The target was an anti-sigma factor antagonist from Streptosporangiaceae.

Target sequence: MRVIHRGHCSVLEVGGHLDFITAPTLTDHIDTLWEPSAGPRLVLELSQLTFYDSTALGVLAHTLQRVQATPTSRLLLAGVPDGLRHLLERTGLLAHFGLRDSTEQAVADLLSA

Starting minibinder: MFALFKFYAKKKGRKFSKKALKIFKKFLRKLERGEDVFAEALKYPSDEVFEVYEYALYAFLSQ

Co-folded model of the target and the binder:
């Protein structure tokens, strides 16, 4: 996992597995982005995921809950794999996320808001 | 269904109240019906309730 700062946006690239073993690492990276008085403008770049399960959905839902509790924070998902998109749809979560095809599109949208 | 709730709680070293188990059952049934449980879970002020929702997601996807 790698954090890249693009102006006022943070891009968190998540590759490989997102499961019970790796989910705590993702959560820890996300936690570092929260300021005491404000949440991040965050892009989760997911195109390099090769495995994901129900734990991945839990982390995404939890992150979205934190973002929605903090009015200054934003979250977009970039490059969501088709299988993960399907899981988000099955669980009713898909409609709650902003999705973009690319990191650049997501960053541009967050910087223009 | 409830075995998965206990399994996930045990893996995280958590114990939940009888009220949490009731909410878990409600959320899981609503997920099975295709309802928007995420939006409902957000209405609760308790972090415990949202964690219960996450476990309901785990259970729903494991069936």
């Amino acid at each position: 996992m790698r954090v890249i700062h693009r102006g006022h946006c943070s891009v968190l690239e998540v590759g490989g597995h997102l499961d019970f073993i790796t989910a705590p690492t993702l959560t820890d990276h996300i936690d570092t982005l929260w300021e005491p008085s404000a949440g991040p403008r965050l892009v989760l770049e997911l195109s390099q995921l090769t495995f994901y399960d129900s734990t991945a959905l839990g982390v995404l839902a939890h992150t979205l809950q934190r973002v929605q509790a903090t009015p200054t924070s934003r979250l977009l998902l970039a490059g969501v794999p088709d299988g993960l998109r399907h899981l988000l749809e099955r669980t009713g979560l898909l409609a709650h996320f902003g999705l973009r095809d690319s990191t650049e599109q997501a960053v541009a949208d967050l910087l223009s808001a | 269904m409830f075995a998965l709730f206990k399994f996930y709680a045990k893996k995280k070293g958590r114990k939940f109240s009888k009220k949490a188990l009731k909410i878990f059952k409600k959320f899981l049934r609503k997920l099975e019906r295709g309802e928007d449980v995420f939006a409902e879970a957000l209405k609760y002020p308790s972090d415990e309730v949202f964690e219960v929702y996450e476990y309901a997601l785990y259970a729903f996807l494991s069936q």

All structures and outcomes described here were predicted by computation, and none was measured in an experiment.

The first mutant, E54H/F60Y/L61Q, was predicted to diminish binding sharply. In the starting binder's fourth helix, E54 had hydrogen-bonded to target H62, F60 had rested on target T91, and L61 had lain against target S54, L57 and T91. The mutant could not be placed reliably on the target. Putting a polar glutamine beside the target's leucine may have been costly, but no swap was tested alone, and the start remained the working design.

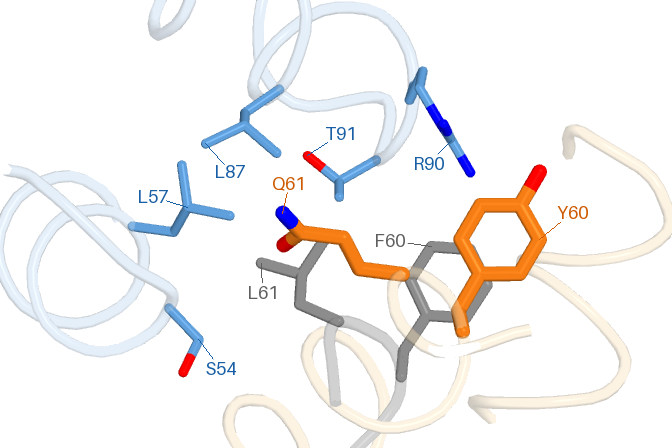
L61Q and F60Y near target S54, L57, L87, R90 and T91, with old side chains in gray, new ones in orange and target residues in blue. In every panel, a dashed line is a polar contact in that particular model; the text counts only contacts that most of the models share.

F38N/E54D/F60Y also greatly diminished predicted binding. F38, in the binder's third helix, had covered target A61, L64, Q68, L93 and H96, a partly hydrophobic patch that a small, polar asparagine would probably fill poorly. With no dependable model of the complex and two accompanying swaps, that explanation remained tentative.

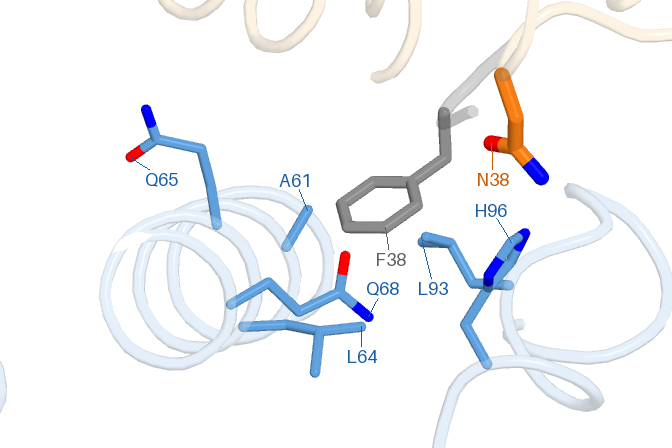
F38N, with the mutant overlaid on the earlier design's pose, among target A61, L64, Q65, Q68, L93 and H96.

Y58E left predicted binding about where it was. The tyrosine, in the fourth helix, had touched target S54, T55 and G58, whereas glutamate reached only S54. The ring's wider coverage therefore seemed dispensable, though the swap was not adopted on this result.

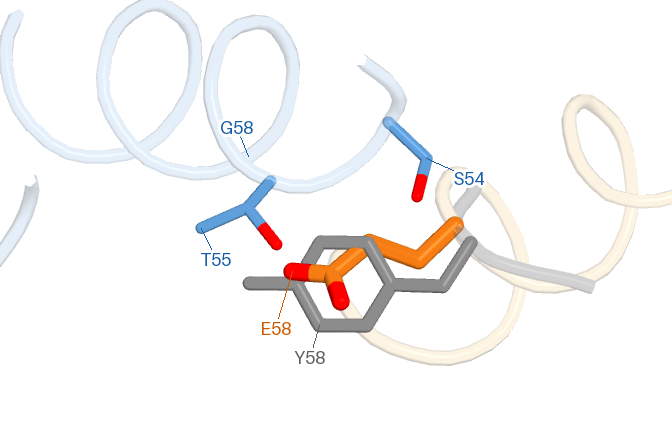
Y58E beside target S54, T55 and G58.

With F38L/F50H/L61N, modelled binding fell steeply. F50, in the fourth helix, had lain across target A61, H62 and Q65, while binder F38 and L61 had each met target leucines. All three became smaller or more polar, and no trustworthy bound arrangement emerged. Lost nonpolar contact was a plausible cause, but it could not be assigned to one position.

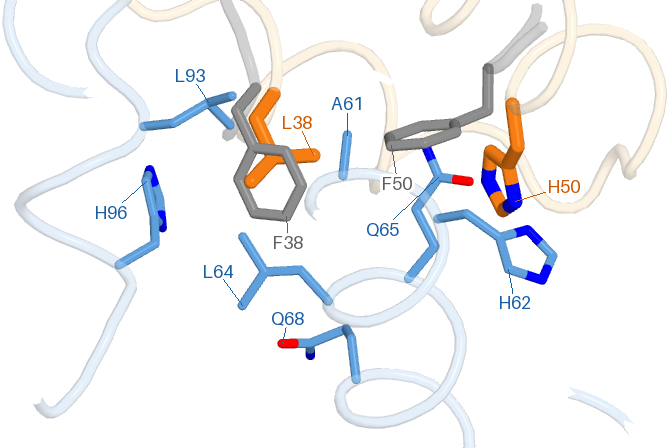
F38L and F50H with target A61, H62, L64, Q65, Q68, L93 and H96.

K11E, in the first helix, made no appreciable difference to predicted binding. The lysine had leaned on F20 in a target loop, and glutamate found no lasting partner. Elsewhere, binder L31 came into contact with target T91, so the F20 contact was perhaps either minor or compensated.

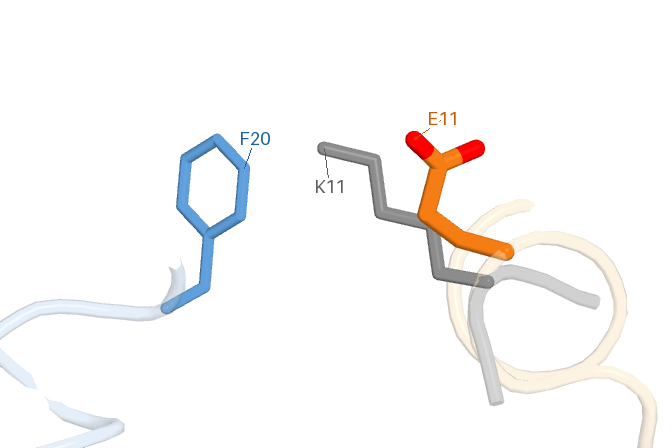
K11E next to target F20.

K11D was likewise predicted to be neutral. The shorter acid also gave up target F20, and binder L31 again met target T91. Together, these swaps suggested that position 11 did not need a positive charge. Neither was kept.

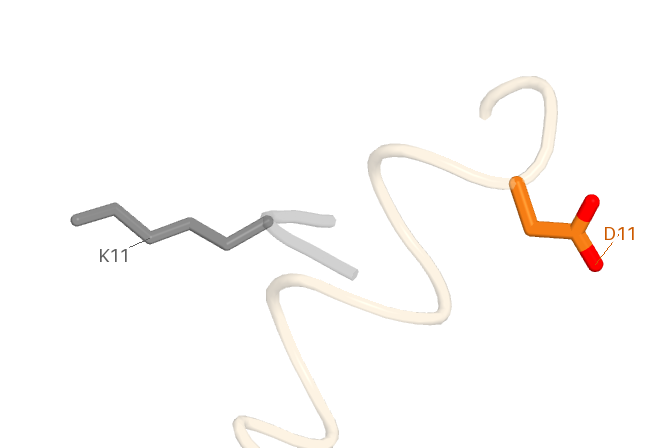
K11D, with the old binder overlaid on the new pose and no target residue near enough to draw.

R14V/F50Y/Y58E was predicted to boost binding and became the working design. Loop position 14 had no persistent target contact before or after. Y50 kept the ring's contacts with target A61, H62 and Q65 while adding a hydroxyl suited to partly polar surroundings, and E58 touched only target S54.

The surrounding interface shifted too: binder L31 picked up target T91, F38 reached target Q65, and E54 moved its hydrogen bond from target H62 to T55. Binder D36 and L61 stopped resting on target H96 and S54, respectively. Since Y58E alone had been neutral, the gain probably involved one of the other swaps or the combination.

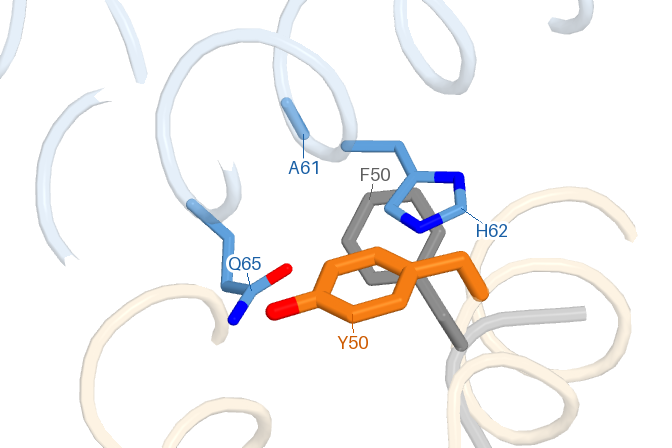
F50Y, with the old binder overlaid on the new pose, beside target A61, H62 and Q65.

L42I diminished predicted binding relative to this new working design. Both side chains touched target Q65 from the third helix, but in the mutant binder Y50 lost contact with target A61. Isoleucine branches closer to the backbone than leucine, which may have disturbed the fit of neighbouring residues.

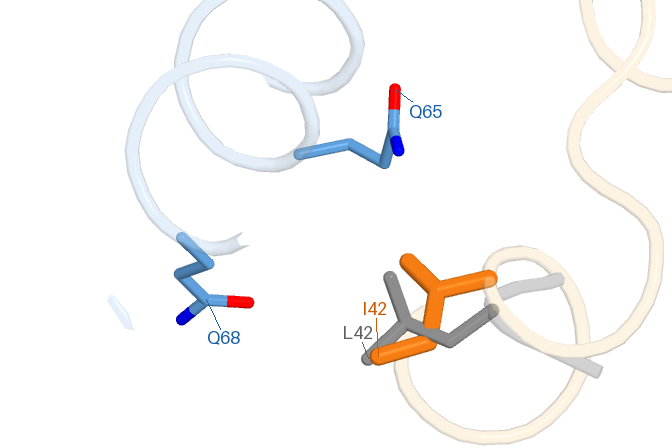
L42I near target Q65 and Q68.

For L42H/D47S/E58K, a large loss of binding was predicted. H42 retained target Q65 and added a hydrogen bond to Q68, and binder D36 settled back against target H96. However, D47 in the fourth helix had hydrogen-bonded to target H62, and serine held no stable contact there, while K58 only grazed target S54. Losing the H62 bond or removing two acids may have outweighed the gains, although histidine at position 42 could also have contributed.

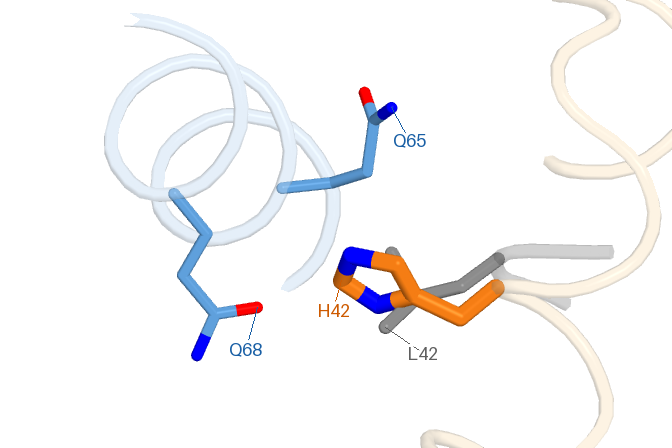
L42H alongside target Q65 and Q68.

E54L was predicted to diminish binding severely. The glutamate's hydrogen bond to target T55 gave way to a leucine contact with target G58. Binder F38, Y50 and L57 lost touch with target Q68, A61 and L57, respectively, while binder F60 gained target R90 and L61 regained target S54. Such widespread changes suggested that a bulky, branched side chain here altered how the binder sat.

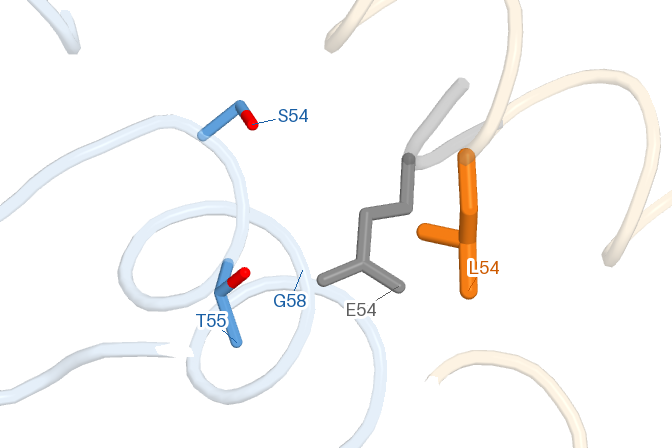
E54L facing target S54, T55 and G58.

K12Y/F38T/Y50Q brought a steep drop in expected binding. K12, in the first helix, had touched target F20, while the rings of F38 and Y50 had covered the target surface around A61 and Q65. The mutant's placement was too uncertain to read new contacts from. Removing both rings was a likely cause, though their effects could not be separated from that of K12Y.

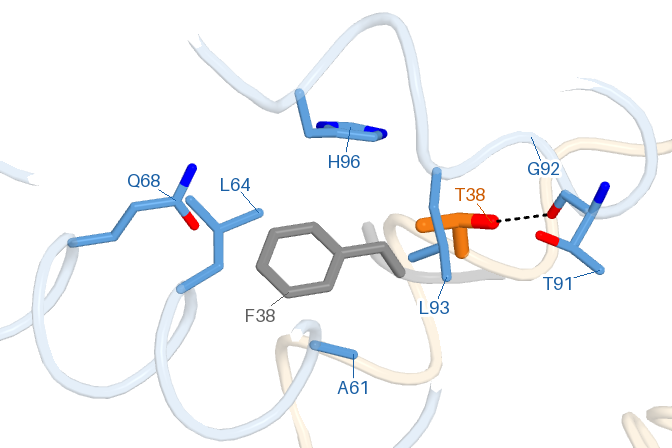
F38T among target A61, L64, Q68, T91, G92, L93 and H96.

The single swap L57Q greatly diminished computed binding. The binder's leucine, in the fourth helix, had nestled against target L57 and T91. Glutamine kept only the target leucine, and binder F60 also lost its hold on T91. Because the two side chains are similar in size, the result pointed to a need for nonpolar character here.

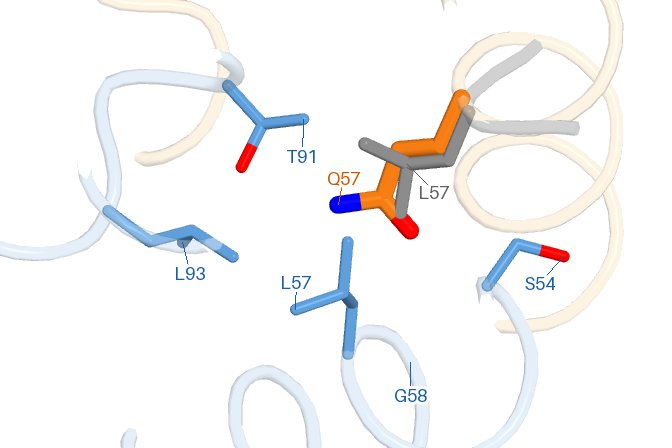
Binder L57Q with target S54, L57, G58, T91 and L93.

Predicted binding held steady with K12R. Arginine preserved the contact with target F20 and added a hydrogen bond to target T55. Such a bond may yield little when both partners could otherwise bond to water, and the working design kept its lysine.

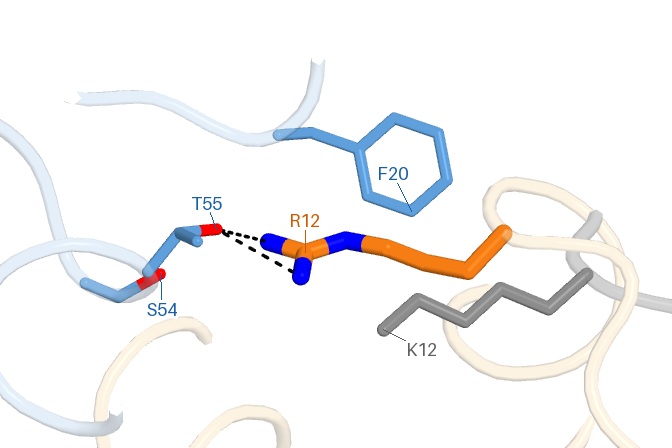
K12R near target F20, S54 and T55.

F38I/L42K/Y50W was predicted to diminish binding. I38 still reached target L93 and H96 but gave up A61, L64, Q65 and Q68. K42 stayed against target Q65 and hydrogen-bonded to Q68, while W50 retained target A61, H62 and Q65. The shrunken footprint at position 38 was the most visible loss, although the combined swaps left its share uncertain.

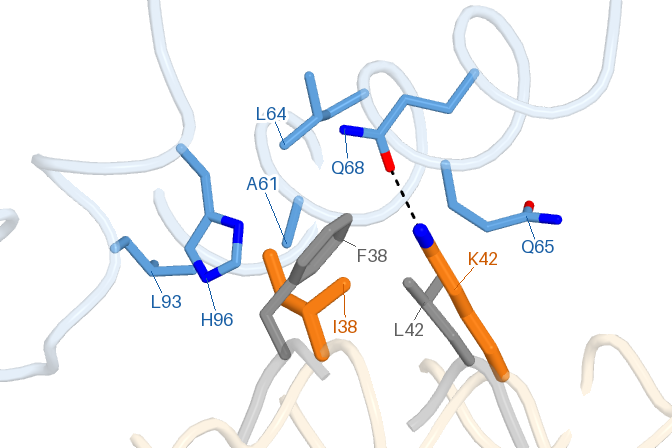
F38I and L42K with target A61, L64, Q65, Q68, L93 and H96.

D47A/Y53F/E58D, all in the fourth helix, lowered predicted binding as well. Alanine abandoned the hydrogen bond to target H62. Position 53 brushed target A61 and L93 with either ring, D58 still met target S54, and binder Y50 gained a hydrogen bond to target Q65. Both mutants lacking D47 had thus lost ground, which implicated its H62 bond without isolating it.

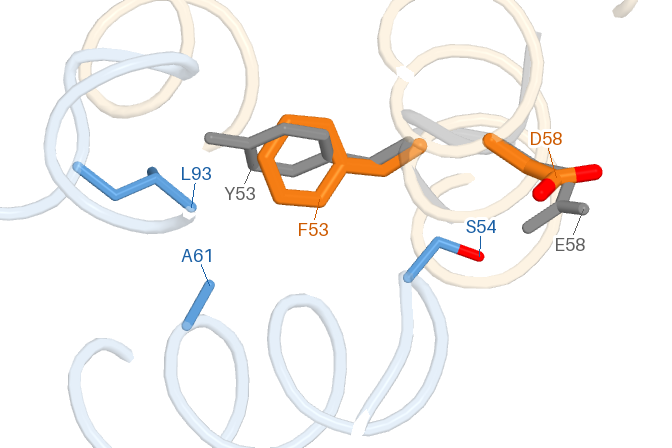
Y53F and E58D near target S54, A61 and L93.

E54P was predicted to boost binding and was carried forward. The side-chain hydrogen bond to target T55 was replaced by a backbone hydrogen bond to target S54. Target Q65 gained hydrogen bonds from the backbones of binder A41 and Y44, plus a contact with S46, although binder Y50 lost target A61. Proline often strains a helix, but here its compact ring or a local bend may have let the binder settle around Q65. Since leucine had also given up the T55 bond, the opposite outcomes probably reflected shape more than the loss of that bond.

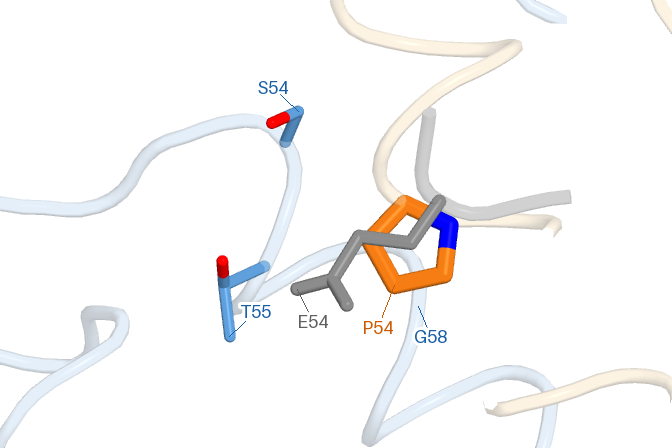
E54P beside target S54, T55 and G58.

The best design overall was R14V/F50Y/E54P/Y58E, predicted to bind far better than the start, with a confidently modelled interface.

Final sequence: MFALFKFYAKKKGVKFSKKALKIFKKFLRKLERGEDVFAEALKYPSDEVYEVYPYALEAFLSQ

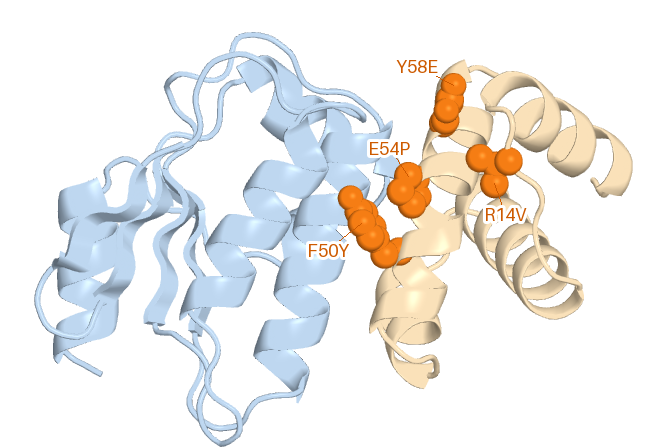
The whole final complex, with the target in pale blue, the binder in pale orange and side chains that differ from the start as orange spheres.

Overall, the predictions favored nonpolar anchors on the binder's third and fourth helices. Position 57 needed a hydrophobic side chain such as leucine against target L57 and T91, and leucine suited position 42 better than isoleucine beside target Q65. On the less direct evidence of combined swaps, they also favored phenylalanine at 38 over target A61, L64, L93 and H96, an aromatic ring such as tyrosine at 50 beside target H62, and leucine at 61 near target L87 and T91.

Around these anchors, the favored polar contacts were an aspartate at 47 bonding to target H62 and the backbone bonds to target S54 and Q65 that accompanied proline at 54. Binder positions 11, 12 and 58 tolerated the single swaps tried, and an added hydrogen bond was no guarantee of improvement. The predictions argued against leucine at 54, glutamine at 57 and, more tentatively, removing D47 or putting smaller or polar replacements for the anchors at 38, 50 and 61.